The target was an integron protein from an unclassified Methylobacterium.

Target sequence: MNVPILMRGAIGEDACSETGKVIEVDPGIESFLPVQSGPGETPFREIGRLHNGDAVKVCEKIGPWIGIVYGSAPLGCRTTILVPVEQAYTGPCDHGWIMARNVNIDTK

Starting binder sequence: GRSELERLVQEQLSPEVLARMPNLSPINGVAYKAMLRVRARELRAAGKSLREIRRGLRALAREFAAAQ

Predicted complex (target, then binder):
């Protein structure tokens, strides 16, 4: 089951205005960070994988989990638009949930 | 309007429905509420009636409860 990424910017700001990089992925045989379908493990599942240094856009937070958009598309991810009413992300890029501790937010 | 959809969402957040998910964490509760609201808006946008929307939300609630 998939938990939607909700988009709503502050007045005059883009919906997913914060960006960051993936950090602190534990080294191992397959050194990756699972992207979850929702903010947790159970009942959610791995739907993607990220590695240290991968760029993400931060759209919302539920407890220690953040809803992110990542990857690329020919016309962009459509995360830099004003979204006056809270709504689900329906753009062309990948999206999902990772822990906030695995993201270093870029300096403003 | 939005008040009609919110009323249907609230039906699936009643104490009776939530009691059927005794292991529901606070975080999963927030996720569940978001899923209900988005599902209701999607069904409305697809032209579904209020009766069909209610049915869809009940189905989502059963699916979520079974996954807990």
């Amino acid at each position: 089951m998939n938990v939607p990424i909700l988009m709503r910017g502050a007045i005059g700001e883009d919906a997913c205005s914060e960006t960051g990089k993936v950090i602190e992925v534990d080294p191992g045989i397959e050194s990756f960070l699972p992207v979850q379908s929702g903010p947790g493990e159970t009942p959610f599942r791995e739907i993607g994988r990220l590695h240290n240094g991968d760029a993400v856009k931060v759209c919302e937070k539920i407890g220690p989990w953040i809803g992110i958009v990542y990857g690329s598309a020919p016309l962009g991810c459509r995360t830099t638009i004003l979204v006056p009413v809270e709504q689900a992300y329906t753009g062309p890029c990948d999206h999902g949930w990772i822990m906030a501790r695995n993201v270093n937010i870029d300096t403003k | 309007g939005r008040s009609e959809l919110e009323r249907l969402v609230q039906e699936q957040l009643s104490p009776e429905v939530l009691a059927r998910m005794p292991n529901l964490s606070p975080i999963n509760g927030v996720a569940y509420k978001a899923m209900l609201r988005v599902r209701a808006r999607e069904l409305r946008a697809a032209g579904k009636s209020l009766r069909e929307i209610r049915r869809g939300l009940r189905a989502l609630a059963r699916e979520f409860a079974a996954a807990q």

Every structure and outcome here came from computer prediction, and none was tested by experiment.

## Mutant 1

We begin with I27N+A31W+Q68D. The binder's Ile27 had rested on target Pro39, Ile62 and Pro64, Ala31 on target Val3 and Pro39, and Gln68 had grazed target Pro43. In this variant, the predicted hold was far weaker than the starting design's. No reliable pose emerged, perhaps because asparagine was too polar for that hydrophobic patch, or tryptophan too large.

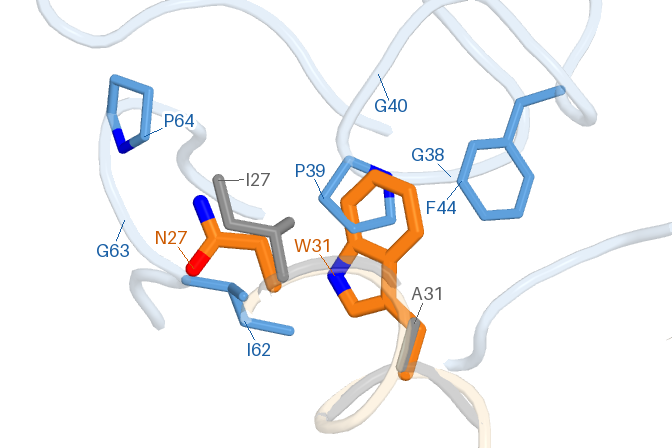
A31W and I27N overlaid on the earlier pose near target Pro39 and Ile62, with old side chains gray, new ones orange and target residues blue. In every panel, a dashed line is a polar contact in that particular model; the discussion ignores those that don't recur across predictions.

## Mutant 2

Next came I27P+M35F+Q68T, again replacing the binder's Ile27 and Gln68, along with Met35, which had lain against target Met1 and Val3. The prediction classed it as strongly affinity-reducing, with no dependable placement. Proline may have distorted the binder's third helix, or a rigid ring may have fitted worse than flexible methionine.

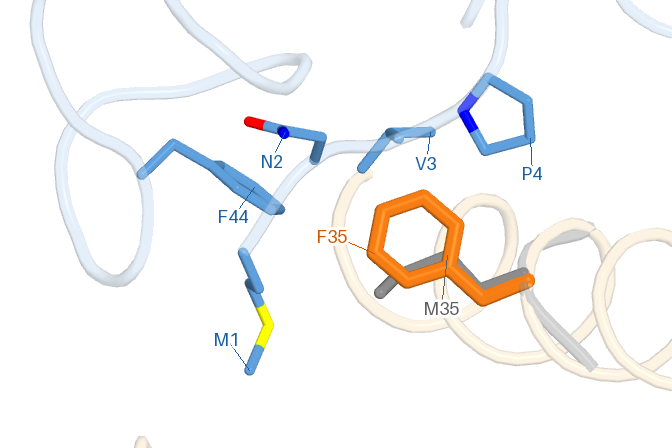
M35F overlaid on the earlier pose near target Met1 and Val3.

## Mutant 3

Consider A31G+A34Q+F64V. The binder's Ala31 had touched target Val3 and Pro39, Ala34 had barely reached target Pro4 and Leu6, and Phe64 had met target Met1. With these changes, binding was expected to be better, and this became the best design so far.

Binder Gln34 now hydrogen-bonded to target Glu60 and the Pro4 backbone while lying against Val3 and Leu6, plausibly driving the gain. Binder Gly31 kept only faint contact, and Val64 still met target Met1. Elsewhere, the binder gained contacts with target Thr42 and Pro43, but loosened at Pro39, Glu86 and Ala88.

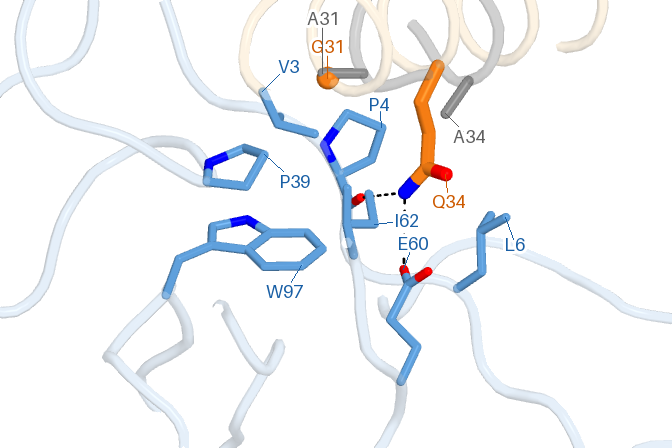
A34Q and A31G near target Pro4, Leu6, Pro39 and Glu60.

## Mutant 4

L24F+Q34Y+E63Q+V64R replaced the binder's hydrogen-bonding Gln34, its Leu24 on target Pro43, and its Glu63 and Val64 beside target Met1. This variant's modelled hold was much weaker than that of the best design so far, and its pose was uncertain. Tyrosine may have been unable to reproduce glutamine's bonds, though any of the changes could have contributed.

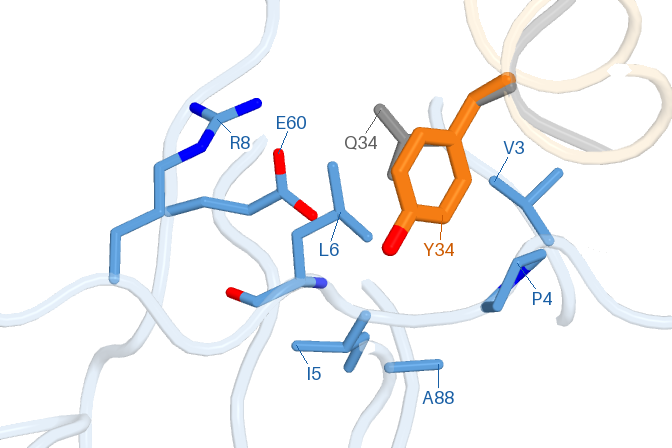
Q34Y overlaid on the earlier pose near target Pro4, Leu6 and Glu60.

## Mutant 5

In I27L+R41Q, the outgoing binder residues were Ile27, on target Pro64, and Arg41, just brushing target Glu86. The computed verdict was sharply affinity-reducing, without a trustworthy pose. Leucine is as hydrophobic as isoleucine but branches differently, so shape may have mattered, as may the lost positive charge.

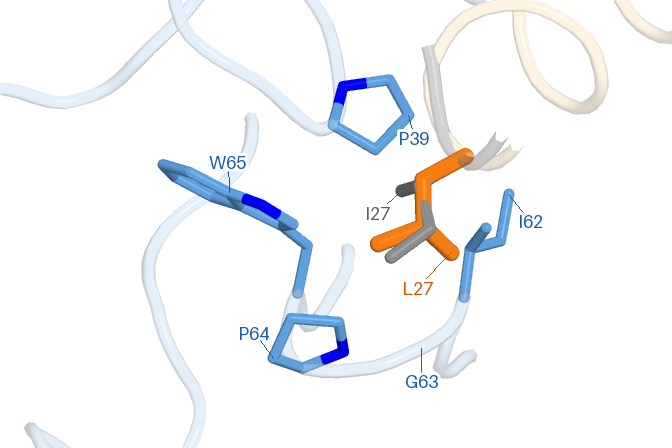
I27L near target Pro39, Ile62 and Pro64.

## Mutant 6

G31F+M35S+V38M+R41N ran along the binder's third helix. Gly31 had skimmed target Val3 and Pro39, Met35 had covered the target's first three residues, Val38 had met target Pro4, and Arg41 had grazed target Glu86. Binding was predicted to be far poorer, with no convincing pose. Phenylalanine possibly crowded the interface while serine left a hydrophobic surface uncovered.

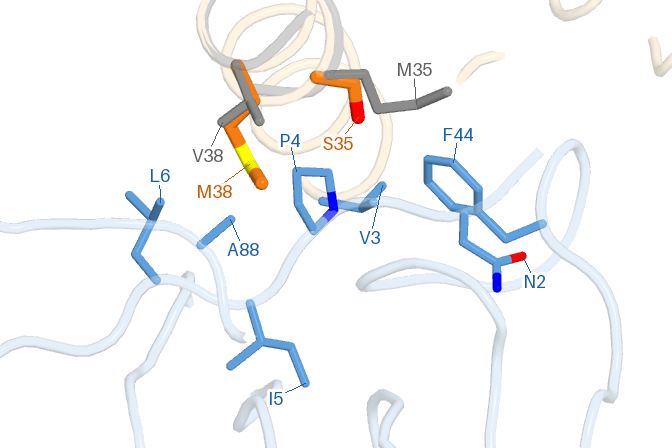
M35S and V38M overlaid on the earlier pose near target Val3 and Pro4.

## Mutant 7

I27E+R41L returned to the binder's Ile27, against target Pro64, and Arg41, at the edge of target Glu86. Here the predicted grip was much weaker, and the binder could not be placed reliably. Burying glutamate's charge against a nonpolar patch was a likely cost.

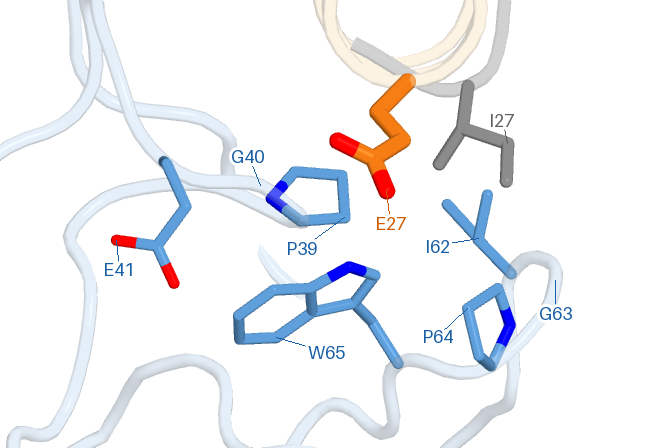
I27E near target Pro39, Ile62 and Pro64.

## Mutant 8

Now take N28L+G31A. The binder's Asn28 had hydrogen-bonded to the target's Thr42 backbone and leaned on Phe44, while Gly31 hardly touched target Val3 and Pro39. This mutant was predicted to be strongly affinity-enhancing, and became the best design so far.

Binder Leu28 gave up the hydrogen bond but kept target Phe44, and the restored Ala31 settled onto target Val3 and Pro39. Binder Ile27, Val38 and Ala67 regained target Pro39, Ala88 and Pro43, respectively, although Asn23, Leu24 and Gln34 each lost a contact. Leucine probably suited the aromatic ring, while alanine filled a small gap and steadied the helix.

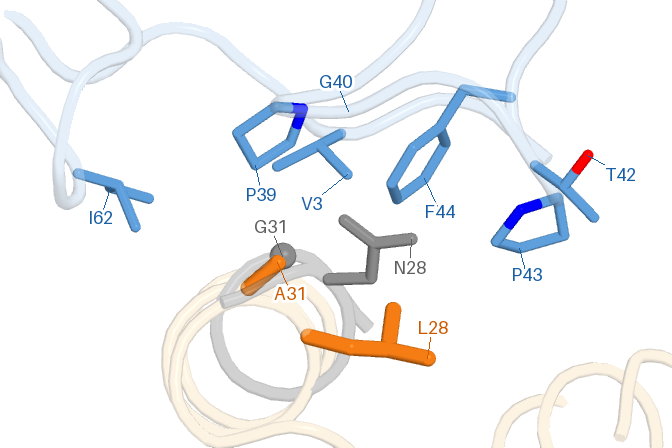
N28L and G31A near target Val3, Pro39 and Phe44.

## Mutant 9

L28I+A31V+E63Q altered the binder's Leu28 on target Phe44, Ala31 on target Val3 and Pro39, and Glu63, which grazed target Met1. Binding was expected to be far poorer, and no clear pose formed. Isoleucine and valine both branch close to the backbone, which may have been awkward where the helix approached the target.

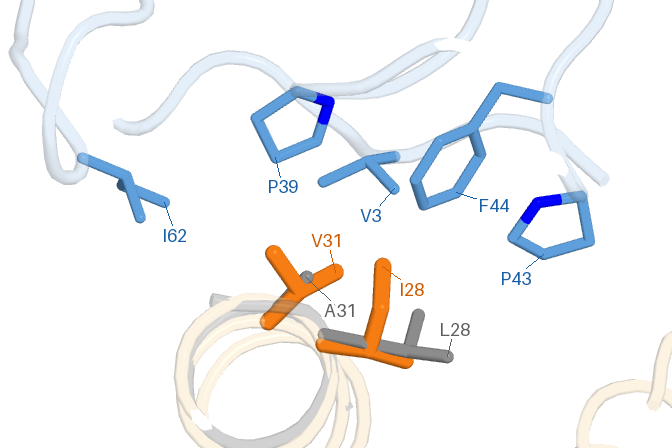
A31V and L28I near target Val3, Pro39 and Phe44.

## Mutant 10

With M35L+V38F, we come to the binder's Met35, on target Met1 and Val3, and Val38, on target Pro4 and Ala88. The variant's computed hold was far weaker, its placement unresolved. Both changes were hydrophobic, which suggested a problem of shape or size.

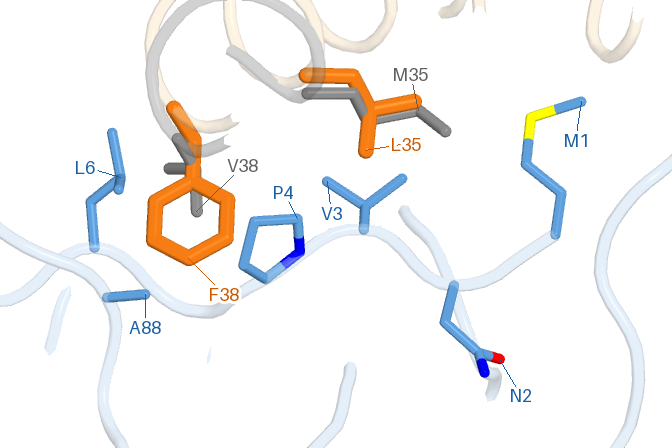
M35L and V38F near target Met1, Val3, Pro4 and Ala88.

## Mutant 11

I27V+A31V+V64A changed the binder's Ile27 on target Pro39, Ile62 and Pro64, Ala31 on target Val3 and Pro39, and Val64 on target Met1. The predicted classification was strongly affinity-reducing, with no credible pose. Two side chains shrank and one grew, possibly creating gaps and crowding together.

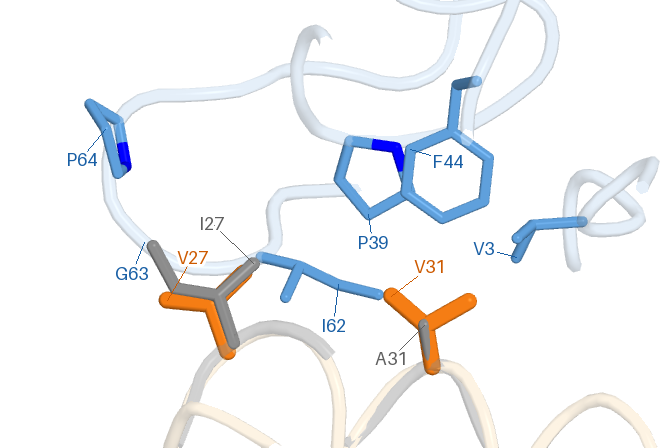
A31V and I27V overlaid on the earlier pose near target Val3, Pro39 and Ile62.

## Mutant 12

Before L28F+Q34N, the binder's Leu28 had touched target Phe44, and Gln34 had touched target Leu6 and bonded to Glu60 and the Pro4 backbone. With both changes, predicted binding was comparable, so the best design so far stayed. Binder Phe28 spread across target Met1, Pro43 and Phe44, while the shorter Asn34 kept target Leu6 and Glu60 but lost the backbone bond. Gain and loss may have cancelled.

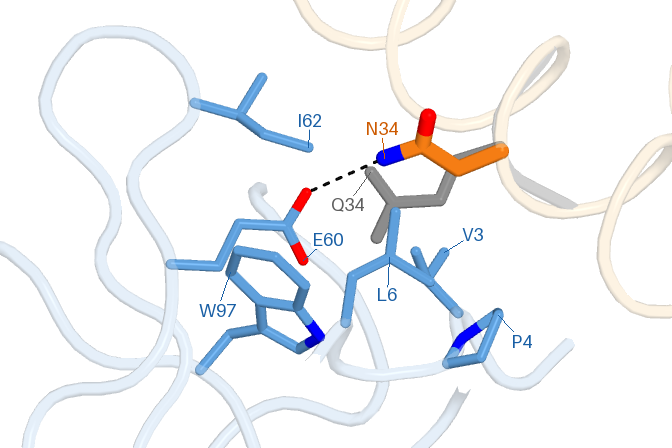
Q34N near target Pro4, Leu6 and Glu60.

## Mutant 13

I27S+V38Y+A67G replaced the binder's Ile27 on target Pro39, Ile62 and Pro64, Val38 on target Pro4 and Ala88, and Ala67 on target Pro43. This variant's hold was modelled as much weaker, without a dependable pose. Serine and glycine offered less nonpolar surface, and tyrosine may have overfilled valine's place.

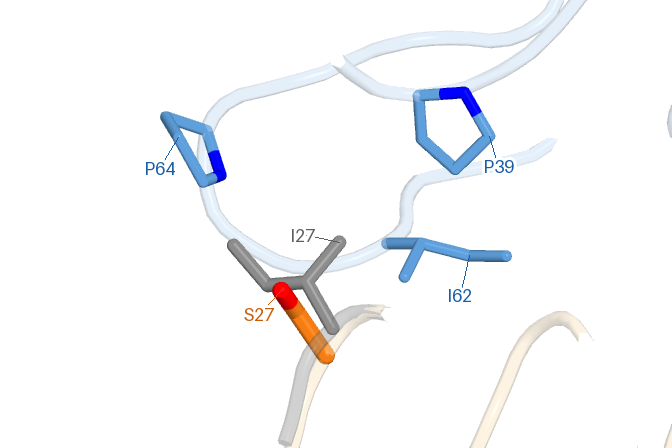
I27S overlaid on the earlier pose near target Pro39, Ile62 and Pro64.

## Mutant 14

Q34R+R41Q+V64F exchanged the binder's Gln34, bonded to target Pro4 and Glu60, Arg41, bonded to the target's Glu86 backbone, and Val64, on target Met1. The prediction placed it as affinity-reducing.

Binder Arg34 kept the backbone bond and formed a salt bridge with target Glu60, but sat near the target's positive Arg8. Binder Gln41 made no lasting contact, and Phe64 still met target Met1. Repulsion or the lost Glu86 bond may have outweighed the salt bridge.

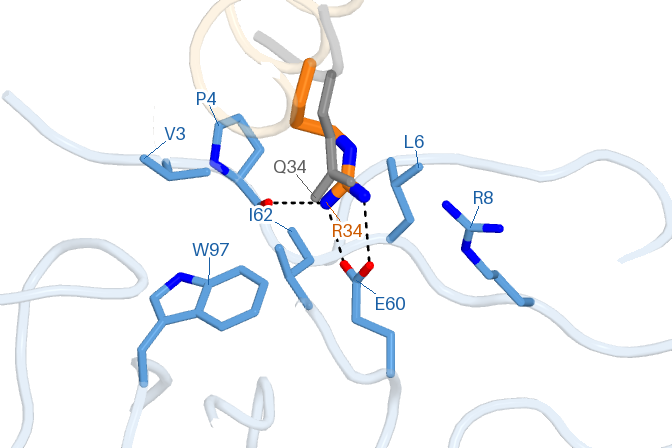
Q34R near target Pro4, Arg8 and Glu60.

## Mutant 15

In G1S+L28F+V30T+L50R, the binder's Leu28 had touched target Phe44 and Val30 target Ile62, while Gly1 and Leu50 had no steady partner. Binding was expected to be better, making this the best design so far.

Binder Phe28 again spanned target Met1, Pro43 and Phe44, this time with Gln34 intact. Binder Thr30 kept target Ile62, and Ser1 and Arg50 stayed out of the interface. The ring's broader coverage was the likeliest benefit, though it was never tested alone.

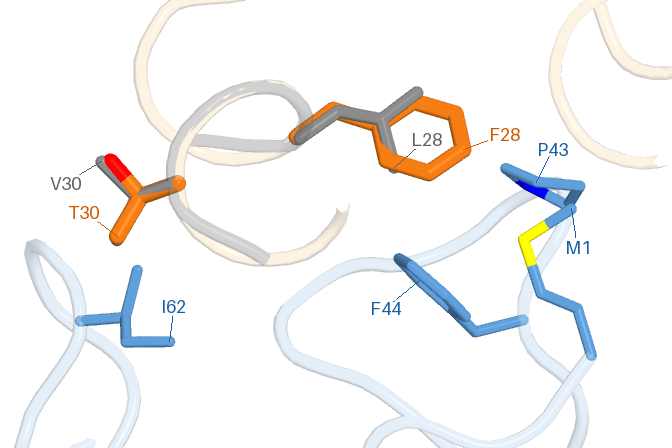
L28F and V30T near target Met1, Pro43, Phe44 and Ile62.

## Mutant 16

V17A+A31V+Q34R involved the binder's Val17, away from the interface, Ala31, on target Val3 and Pro39, and Gln34, bonded to target Pro4 and Glu60. Its predicted hold was far weaker, with no reliable pose. Arg34 had allowed a pose before, so suspicion fell more on crowding by Val31 or a fold loosened by Ala17.

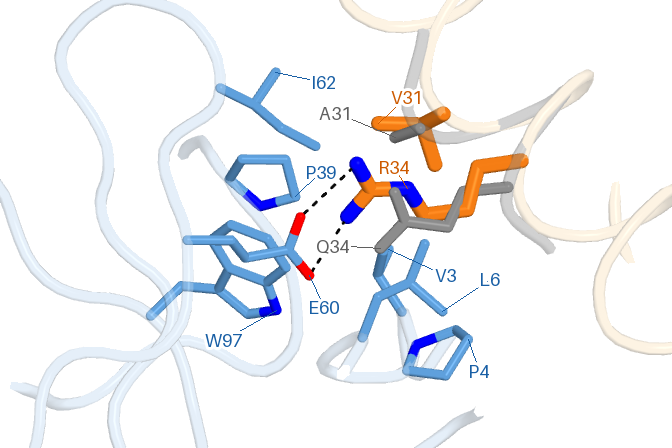
Q34R and A31V near target Val3, Pro39 and Glu60.

## Mutant 17

F28N+A31I+Q34R+R41Q removed the binder's Phe28 from target Met1, Pro43 and Phe44, Ala31 from Val3 and Pro39, Gln34 from Pro4, Leu6 and Glu60, and Arg41 from the fringe of Glu86. It was computed to be strongly affinity-reducing.

Binder Asn28 and Gln41 found no steady partners, although Arg34 formed its salt bridge. Binder Ile31 additionally reached target Phe44, but Ile27 lost target Pro39, Ile62 and Gly63. The extra bulk at position 31 may have propped the helix away.

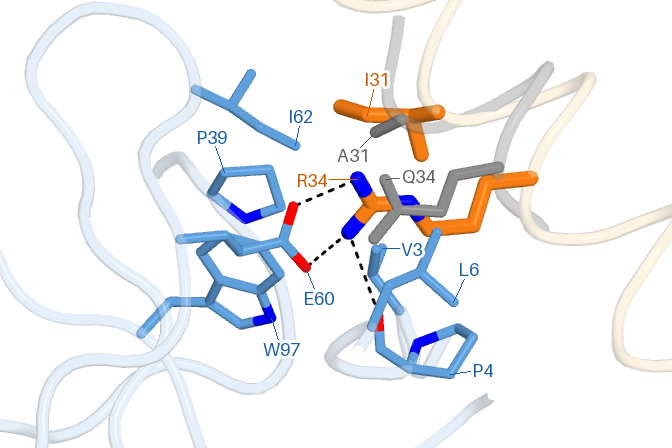
Q34R and A31I near target Val3, Pro39 and Glu60.

## Mutant 18

F28N+Q34R+V38M again replaced the binder's Phe28 by target Phe44 and Gln34 by target Glu60, plus Val38 on target Pro4 and Ala88. Predicted binding was much poorer, and the pose was uncertain. Losing the ring probably cost nonpolar contact, and methionine may have been too long for valine's place.

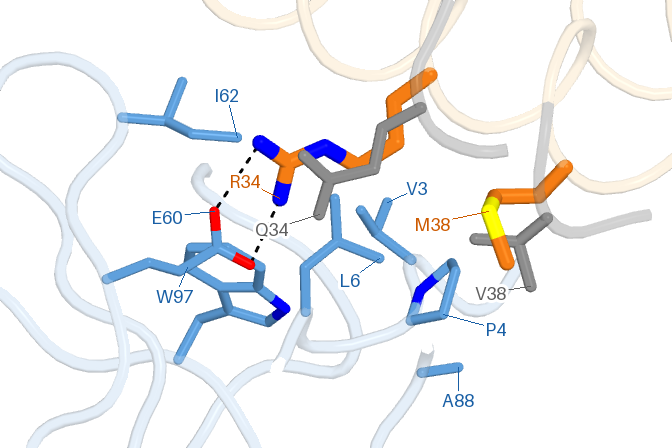
Q34R and V38M near target Pro4, Glu60 and Ala88.

## Mutant 19

Before I27F+F28Y+T30I+E63K, the binder's Ile27 had covered target Pro39, Ile62, Gly63 and Pro64, and Phe28 target Met1, Pro43 and Phe44. Binder Thr30 had met target Ile62, and Glu63 had grazed target Met1. The variant's modelled hold was far weaker.

Binder Phe27 lost target Pro39, Tyr28 and Lys63 both missed target Met1, and Ile30 kept target Ile62. The larger side chains may have fitted less well, though these modest losses did not fully explain the drop.

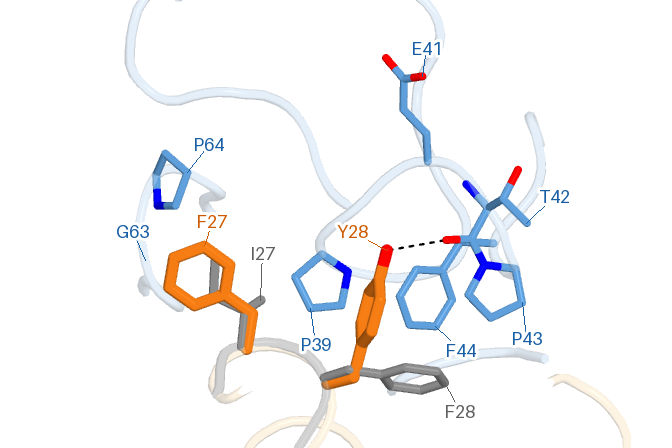
I27F and F28Y near target Pro39, Pro43, Phe44 and Pro64.

## What the predictions favored

The best design overall was mutant 15, carrying G1S+N28F+V30T+A34Q+L50R+F64V relative to the start. It was predicted to bind far better than the starting design, with a confidently modelled interface.

Final binder sequence: SRSELERLVQEQLSPEVLARMPNLSPIFGTAYKQMLRVRARELRAAGKSRREIRRGLRALAREVAAAQ

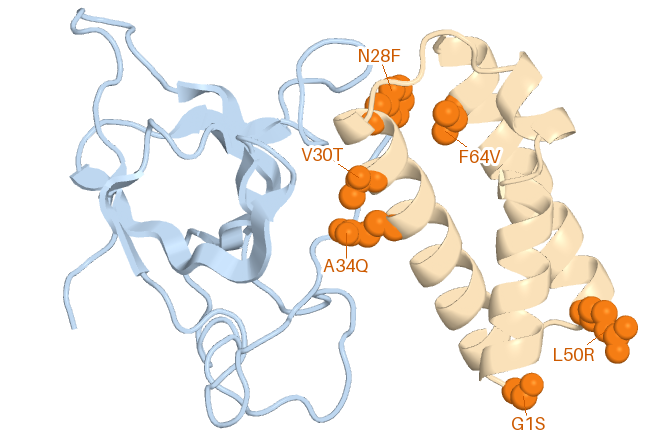
The final complex, with the target pale blue, the binder pale orange and side chains that differ from the start as orange spheres.

Because changes always came in groups, each preference remained an inference. The predictions favored a closely fitted, mostly nonpolar face on the binder's third helix: Ile27 across target Pro39 and Ile62 through Pro64, Phe28 over target Met1, Pro43 and Phe44, and a small Ala31 against target Val3 and Pro39. Flexible Met35 suited target Met1 and Val3, and compact Val38 suited target Pro4 and Ala88. The polar anchor was binder Gln34, long enough to bond with both target Glu60 and the Pro4 backbone. At the edges, binder Thr30, Val64 and Ala67 met target Ile62, Met1 and Pro43, respectively.

On the binder, the predictions argued against replacing Ile27, Met35 or Arg41, even conservatively, against anything larger than alanine at 31 or valine at 38, and against arginine or tyrosine at 34.